# Tuning an antibody against an acyl carrier protein

The target was an acyl carrier protein from Geobacteraceae, one of a family of small proteins that shuttle acyl chains between enzymes.

Target sequence: MNREQISAEFGEILSSLLPGCGPVFGADQHLQRDLGLDSTQFVQLVVACEQRFDLQVSDAEILRLRTVGDCIAYLCRQRGV

The binder was an antibody Fv, with its heavy chain (HC) and light chain (LC) each numbered sequentially. Residues without a chain label belong to the target.

Starting binder: VH: EVQLVQSGAEVKKPGASVKVSCKASGYTFTSSEIHWVRQAPGQGLEWMGRIIIGSGNTNYAQKFQGRVTMTRDTSISTAYMELSRLRSDDTAVYYCARNRLDYWGQGTLVTVSS VL: QSVLTQPPSVSEAPRQRVTISCSGSSSFGDLSLVHWYQQLPGKAPKLLIYYINQRQAGVSDRFSGSKSGTSASLAISGLQSEDEADYYCAALHLSIDAYVFGGGTKLTVL

Co-folded model of the target and the binder:
Amino acid sequence: MNREQISAEFGEILSSLLPGCGPVFGADQHLQRDLGLDSTQFVQLVVACEQRFDLQVSDAEILRLRTVGDCIAYLCRQRGV
Amino acid sequence: EVQLVQSGAEVKKPGASVKVSCKASGYTFTSSEIHWVRQAPGQGLEWMGRIIIGSGNTNYAQKFQGRVTMTRDTSISTAYMELSRLRSDDTAVYYCARNRLDYWGQGTLVTVSS
Amino acid sequence: QSVLTQPPSVSEAPRQRVTISCSGSSSFGDLSLVHWYQQLPGKAPKLLIYYINQRQAGVSDRFSGSKSGTSASLAISGLQSEDEADYYCAALHLSIDAYVFGGGTKLTVL
């Protein structure tokens, strides 16, 4: 799976949580401040990503997942892309 | 399968230090965090701090700041917790646990008595 | 007082349903990262539920989690004698990057 595929998969997940948004998102968009995710939706995003990409997000990474770009970069690192 | 195996029980005098080890297996140790949680007899669980294994970065609960040191040796997949200036109320079972506390070691009883 | 408040004990008859609450203090903030642990006597805690309602692998579907407002709940249906244990909620407090435990709840199956 390459970066473009990871980005597309992430956009689909995020779009499913935000009706009327996406599926293409700007990397600098802040999940809570700009996209309006509440804390429940943020957890749903994390869980959906863990399931889709077969991984576990550590506590340290949760604090660093602020923007769309942060999330895509994280997923790419976990996949060795 | 994920395992965390801790060092054996210790008996210490007030003022001494104790160092508990936690050997990890069955997963990529360097991509994880190890947390330390203690439980005094008949009491609840108390979070002490954590170490990010890859970087060595630590964060300690304020109660233990200045008395606790968490380290690791990645060559043997082992995390350590050292507690200094022991008091009788430090008598507890000390646990290591990884990440979101999904797997726990068996616990290490540390008894502090004169 | 604990930042996360649990009732000290709950009891219920076999085959019935019980809930255990976990309420954050005003300073705690969001409970979205709540996990639930079972501790049998003399054993290490065992993860049951993470992120409010996600069941850990190998955990019976009799265990479920939910959240309403500033309170999280663990529900156990079809109570069995082997469910007698202490139950803890825990949460990652994002502003201080620390785990916080509730005081624990002793479940008795009568």
């Amino acid at each position: 799976m390459n970066r473009e595929q990871i980005s597309a998969e992430f956009g689909e997940i995020l779009s499913s949580l935000l009706p009327g948004c996406g599926p293409v998102f700007g990397a600098d968009q802040h999940l809570q401040r700009d996209l309006g995710l509440d804390s429940t939706q943020f957890v749903q995003l994390v869980v959906a990503c863990e399931q889709r990409f077969d991984l576990q997000v550590s506590d340290a990474e949760i604090l660093r997942l602020r923007t769309v770009g942060d999330c895509i970069a994280y997923l790419c690192r976990q996949r060795g892309v | 399968e994920v395992q965390l195996v801790q060092s054996g029980a210790e008996v210490k005098k007030p003022g001494a230090s104790v160092k508990v080890s936690c050997k990890a297996s069955g997963y990529t140790f360097t991509s994880s965090e190890i947390h330390w949680v203690r439980q005094a007899p008949g009491q609840g669980l108390e979070w002490m701090g954590r170490i990010i294994i890859g970087s060595g970065n630590t964060n300690y609960a304020q109660k233990f700041q200045g008395r606790v040191t968490m380290t690791r040796d990645t060559s043997i997949s082992t995390a350590y917790m050292e507690l200094s200036r022991l008091r009788s109320d430090d008598t507890a079972v000390y646990y290591c646990a990884r990440n979101r506390l999904d797997y726990w070691g068996q616990g290490t009883l540390v008894t502090v008595s004169s | 007082q604990s930042v996360l408040t649990q009732p000290p004990s709950v009891s219920e008859a076999p085959r019935q349903r019980v809930t255990i609450s976990c309420s954050g203090s005003s300073s705690f903030g969001d409970l979205s990262l709540v996990h639930w642990y079972q501790q049998l006597p003399g054993k290490a805690p065992k993860l049951l539920i993470y992120y409010i309602n996600q069941r850990q692998a190998g955990v019976s579907d009799r265990f479920s989690g939910s959240k309403s407002g500033t309170s999280a709940s663990l529900a156990i249906s079809g109570l069995q004698s082997e469910d007698e244990a202490d139950y803890y909620c825990a949460a990652l407090h994002l502003s201080i990057d620390a785990y916080v435990f509730g005081g624990g709840t002793k479940l008795t199956v009568l």

The site was mostly helical. It offered hydrophobic side chains, including V43, V46, V47, I62 and L63, alongside polar S39, acidic E50 and D59, and a loop running from Q56 to S58.

All structures and effects came from comparing computer predictions, and none was measured. Each design was made from the best one so far, called the template, and judged against it.

## 1. HC I52P

HC I52 rested against A60 in the starting binder. Consider its mutation to proline, which tended to leave predicted binding alone. The proline made no stable target contact, and LC Y51 lost touch with V46, so neither contact seemed to matter much. The starting binder remained the template.

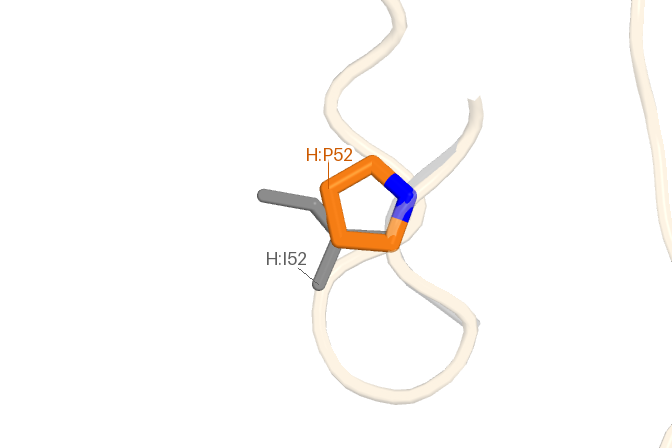
HC I52P, with the old binder overlaid on the new pose, the old side chain gray and the new one orange; target residues, blue in close-ups, were too distant to draw. Only one of the repeated predictions is pictured each time, with dashes for its possible hydrogen bonds; the text goes by what most predictions agree on, which may be fewer bonds.

## 2. HC R98Y/LC D97L

HC R98 only grazed Q56, while LC D97 lay against L63. HC R98Y/LC D97L on the binder left computed binding flat relative to the template. Each new side chain kept its predecessor's contact, and HC E33 gained packing against A60. A more hydrophobic partner for L63 brought no evident benefit in this pair, which was set aside.

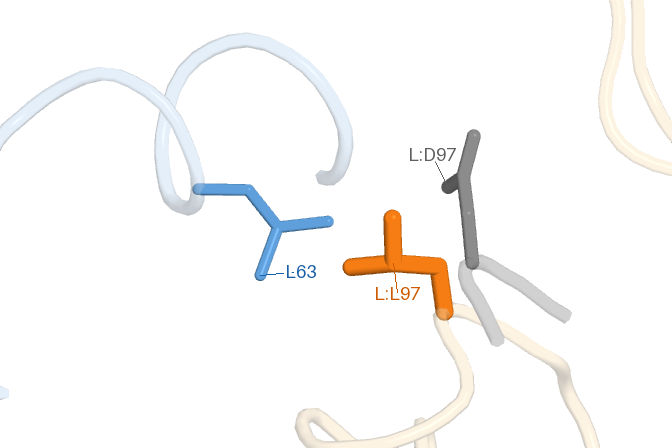
LC D97L beside target L63.

## 3. HC E33Q/LC D30S

HC E33 sat against D59, despite their like charges, and hydrogen-bonded to the A60 backbone. LC D30 hydrogen-bonded to S39. After HC E33Q/LC D30S, the predicted affinity was far lower. The complex could not be modelled reliably, so there were no new contacts to explain the loss, and neither mutation could be blamed alone. Both were dropped.

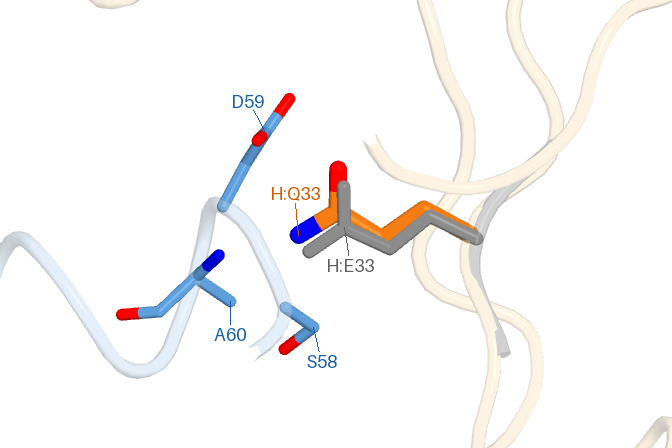
HC E33Q overlaid on the earlier design's pose, with target S58, D59 and A60.

## 4. LC Y51R

LC Y51, in CDR-L2, lay across V43, V46, V47 and I62. The modelled grip of the LC Y51R variant on the target tightened. Arginine kept the V43 contact, formed a salt bridge with E50 and hydrogen-bonded to the V57 backbone.

The surrounding interface shifted too: LC I52 met S39, LC Q54 met V43 and LC L92 met L63. Meanwhile, HC R100 lost its own bridge to E50, and HC N99 and HC D102 lost their hydrogen bonds to Q56. Arginine probably suited this spot because its aliphatic stem could cover a valine while its charged tip reached polar partners. This design became the template.

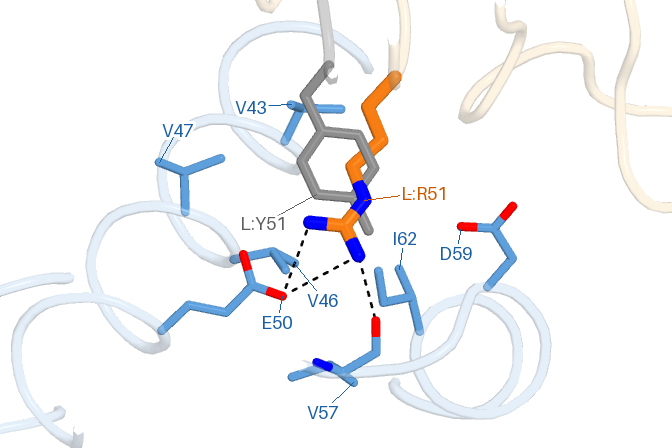
LC Y51R among target V43, V46, V47, E50, V57, D59 and I62.

## 5. LC R51I

LC R51 linked V43, E50 and the V57 backbone. With LC R51I, predicted binding came out weaker than for the template. Isoleucine retained only V43. HC R100 regained E50 and bonded to the V57 backbone, and HC N99 bonded to Q56 again, but these substitutes apparently could not make up for the missing charged tip. The arginine stayed.

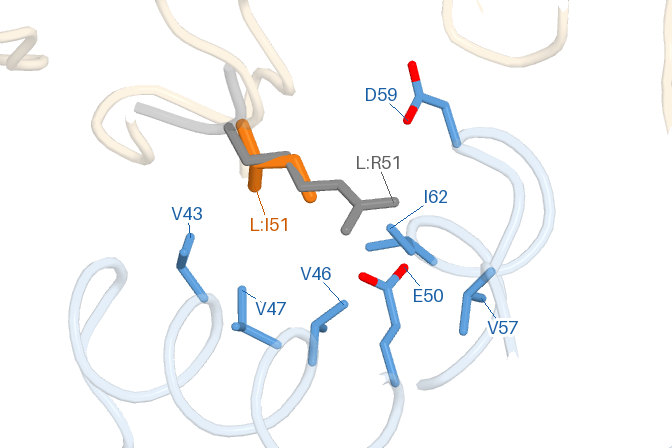
LC R51I, with target residues including V43, E50 and V57.

## 6. LC R51P

Consider LC R51P, which replaced the same arginine, the partner of V43, E50 and V57, and tended to worsen computed binding. Proline touched only V43. Heavy-chain bonds to E50 and Q56 returned, while light-chain packing elsewhere on V43, A60 and L63 was lost. As with isoleucine, the likely cost was the loss of arginine's polar bonds, perhaps compounded by proline's constrained backbone. The template was unchanged.

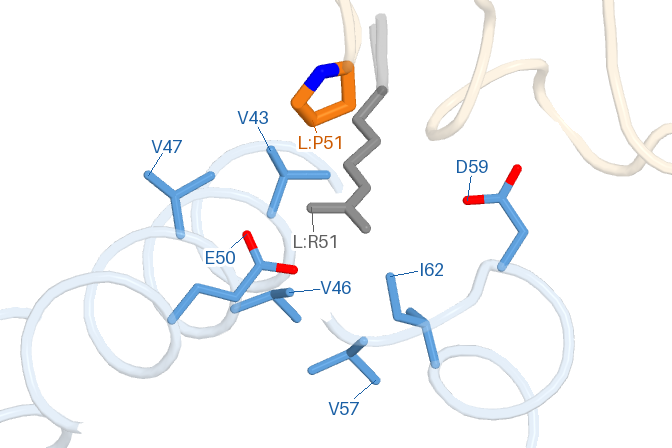
LC R51P near target V43, E50, V57 and their neighbours.

## 7. HC R100N/LC L92F

HC R100, in CDR-H3, now only brushed D59, while LC L92, in CDR-L3, rested on D59, A60 and L63. HC R100N/LC L92F on the binder moved predicted binding up from the template.

Asparagine hydrogen-bonded to the backbone of V57 and D59 and fitted against S58 and D59. Phenylalanine kept leucine's partners. HC N99 and HC D102 recovered their bonds to Q56, although LC L94 left A60. The short amide may have matched the exposed backbone better, and the ring may have covered its patch more fully, but their contributions were not separated. Both mutations entered the template.

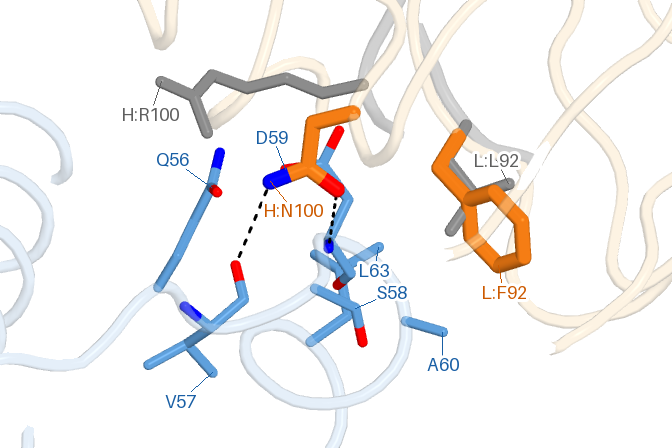
HC R100N/LC L92F with target Q56, V57, S58, D59, A60 and L63.

## 8. LC L33P

LC L33, in CDR-L1, nestled against D59, I62 and L63. After LC L33P, the expected affinity was lower. Proline touched the same residues, but LC L31 moved against Q32, S39 and F42, and the framework residue LC K67 lost a hydrogen bond to S39. Proline may have fitted less well and reshaped the loop, at a cost the added contacts did not repay. Leucine was retained.

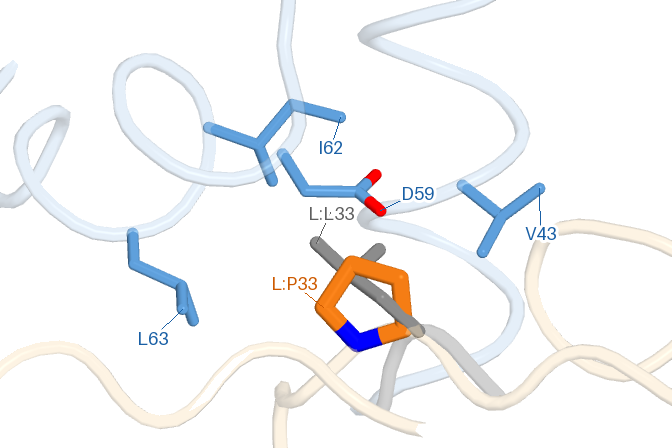
LC L33P with target V43, D59, I62 and L63.

## 9. HC D102T

HC D102, in CDR-H3, hydrogen-bonded to Q56. The predicted grip of the HC D102T variant neither tightened nor loosened. Threonine found no lasting partner, and HC N99 lost its packing against Q56. The aspartate's bond seemed dispensable, and the template stood.

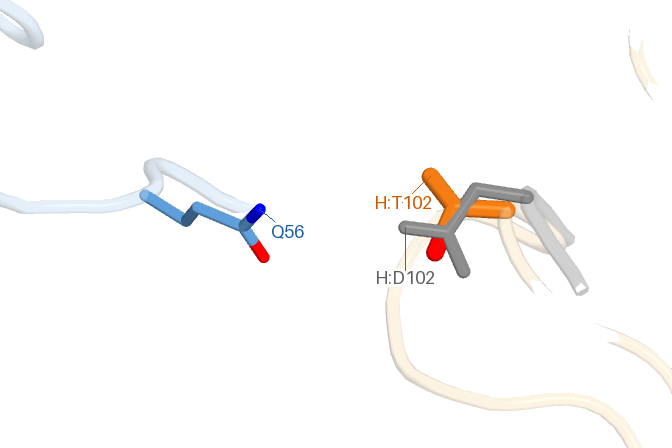
HC D102T near target Q56.

## 10. HC D102K

This mutation reversed the charge of the same Q56 partner. With HC D102K, computed binding came out about equal to the template's. Lysine also made no persistent contact, and HC N99 again lost its packing on Q56. Tolerance of acidic, neutral and basic side chains suggested that this position contributed little. The aspartate stayed.

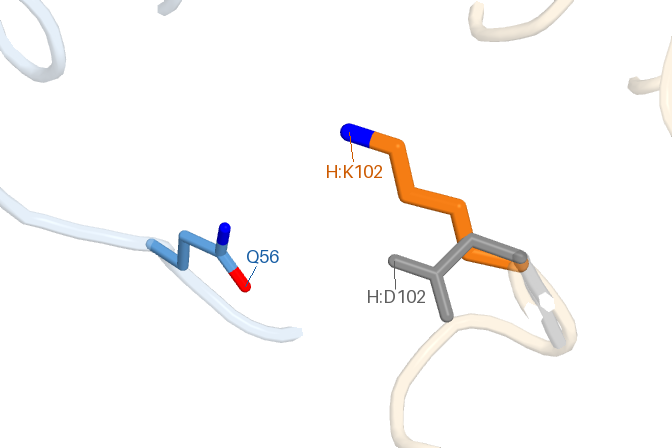
HC D102K near target Q56.

## 11. HC N99H

HC N99, in CDR-H3, leaned on Q56 and hydrogen-bonded to it. Consider HC N99H, which tended to leave modelled binding where it was. Histidine bonded to the backbone of Q56 and S58 and lay along Q56, V57 and S58. The wider contact brought no clear gain, possibly because burying polar atoms costs them their bonds to water. The mutation was not kept.

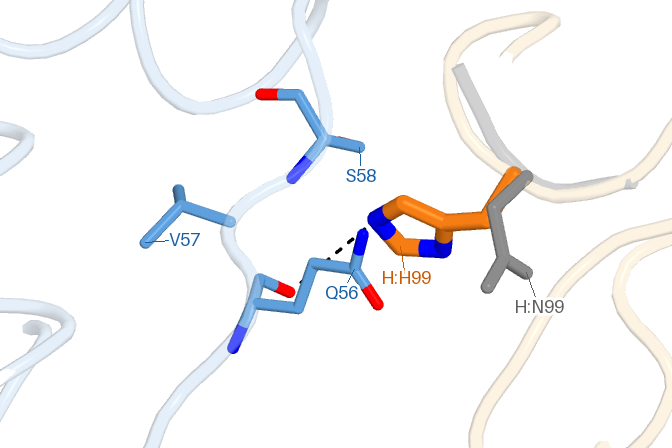
HC N99H beside target Q56, V57 and S58.

## 12. LC D30S

In this template, LC D30 only skimmed S39. LC D30S on the binder left predicted binding level, and serine made no consistent contact. This hinted that HC E33Q, or the combination, had caused the loss in design 3, although LC D30 had been hydrogen-bonded in that earlier template and might have mattered more there. The serine was not carried forward.

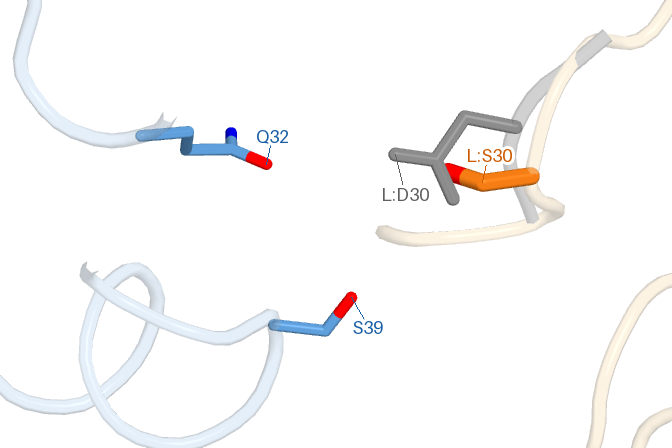
LC D30S with target Q32 and S39.

## 13. HC R98K/LC R51Q

HC R98 scarcely reached Q56, whereas LC R51 engaged V43, E50 and the V57 backbone. After HC R98K/LC R51Q, the computed affinity was lower. Lysine remained just as peripheral. Glutamine kept V43 and hydrogen-bonded to D59, but gave up E50 and V57, while LC K67 lost its bond to S39. Designs 5 and 6 made the loss of LC R51 the likelier cause, though this pair did not isolate it. Neither mutation was adopted.

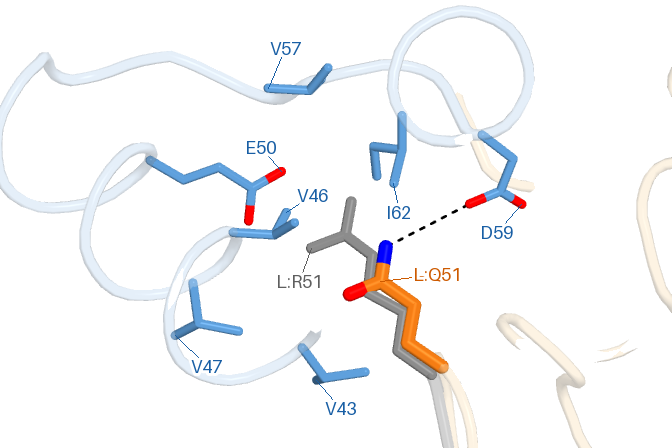
LC R51Q, with target residues including V43, E50, V57 and D59.

## 14. HC N99L

HC N99 still held Q56 through packing and a hydrogen bond. The predicted grip of the HC N99L variant tightened. Leucine lay against Q56 and S58 without any hydrogen bond. Even polar residues expose carbon surface, and leucine probably covered it with a smaller penalty for shedding water than asparagine or histidine paid. This design became the template.

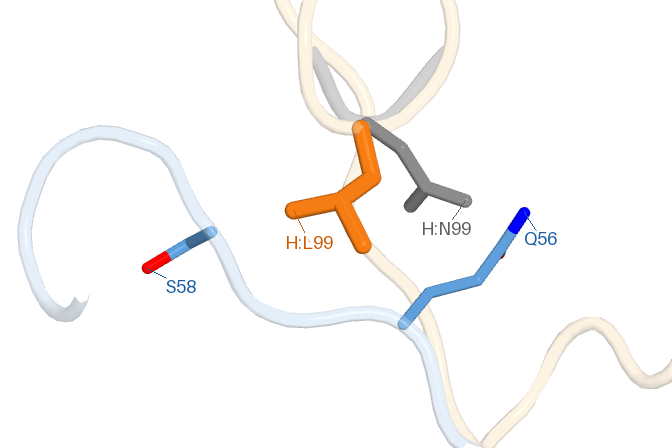
HC N99L beside target Q56 and S58.

## 15. LC L33W

LC L33 sat against D59, I62 and L63. With LC L33W, modelled binding came out weaker than for the template. Tryptophan kept I62 and L63, left D59 and reached F42, V43 and V46. Together with the proline result, this suggested that leucine's particular shape mattered more than a broad hydrophobic reach. The mutation was discarded.

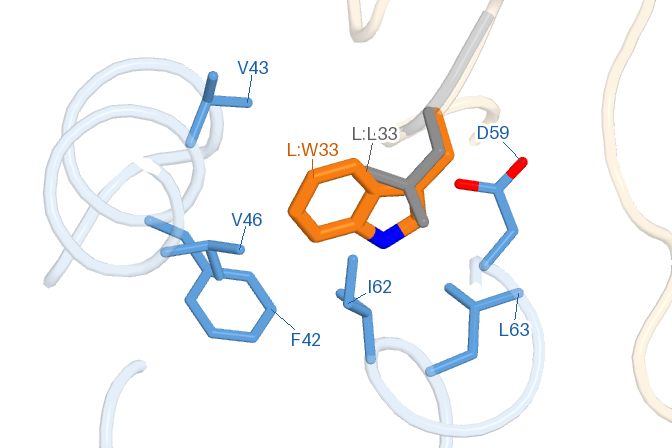
LC L33W among target F42, V43, V46, D59, I62 and L63.

## What the target wanted from a binder

Design 14 was the best overall. It carried HC N99L/R100N and LC Y51R/L92F, had a confidently modelled interface, and was predicted to bind far better than the starting binder.

Final binder: VH: EVQLVQSGAEVKKPGASVKVSCKASGYTFTSSEIHWVRQAPGQGLEWMGRIIIGSGNTNYAQKFQGRVTMTRDTSISTAYMELSRLRSDDTAVYYCARLNLDYWGQGTLVTVSS VL: QSVLTQPPSVSEAPRQRVTISCSGSSSFGDLSLVHWYQQLPGKAPKLLIYRINQRQAGVSDRFSGSKSGTSASLAISGLQSEDEADYYCAAFHLSIDAYVFGGGTKLTVL

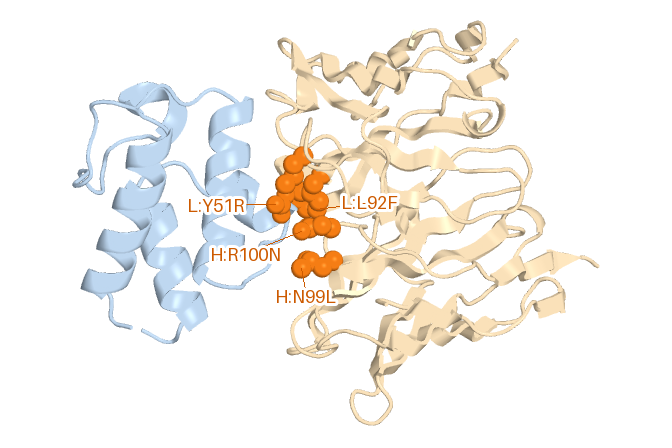
The final complex, with the target pale blue, the binder pale orange and side chains that differed from the start shown as orange spheres.

The predictions favored arginine at LC 51, where one long, basic side chain could span V43, E50 and the V57 backbone. Along the target's Q56 to D59 stretch, they favored hydrophobic leucine at HC 99. They also favored a short, backbone-bonding asparagine at HC 100 together with an aromatic ring at LC 92, a pair tested only jointly. Against I62 and L63, they preferred medium-sized leucine at LC 33.

Other contacts completed the final model, though their importance was not established. LC H35 and LC Y99 hydrogen-bonded to D59, LC I52 and LC K67 met S39, and LC Q54 covered V43 and V47. LC L94 lay on L63 and R64, and LC D97 formed a salt bridge with R64.

The predictions argued against uncharged residues at LC 51, proline or bulky tryptophan at LC 33, and the HC E33Q/LC D30S pair. They were largely indifferent to the single mutations tried at HC 52, HC 102 and LC 30. Overall, they favored side chains matched to the local shape and chemistry over those that simply touched more of the target.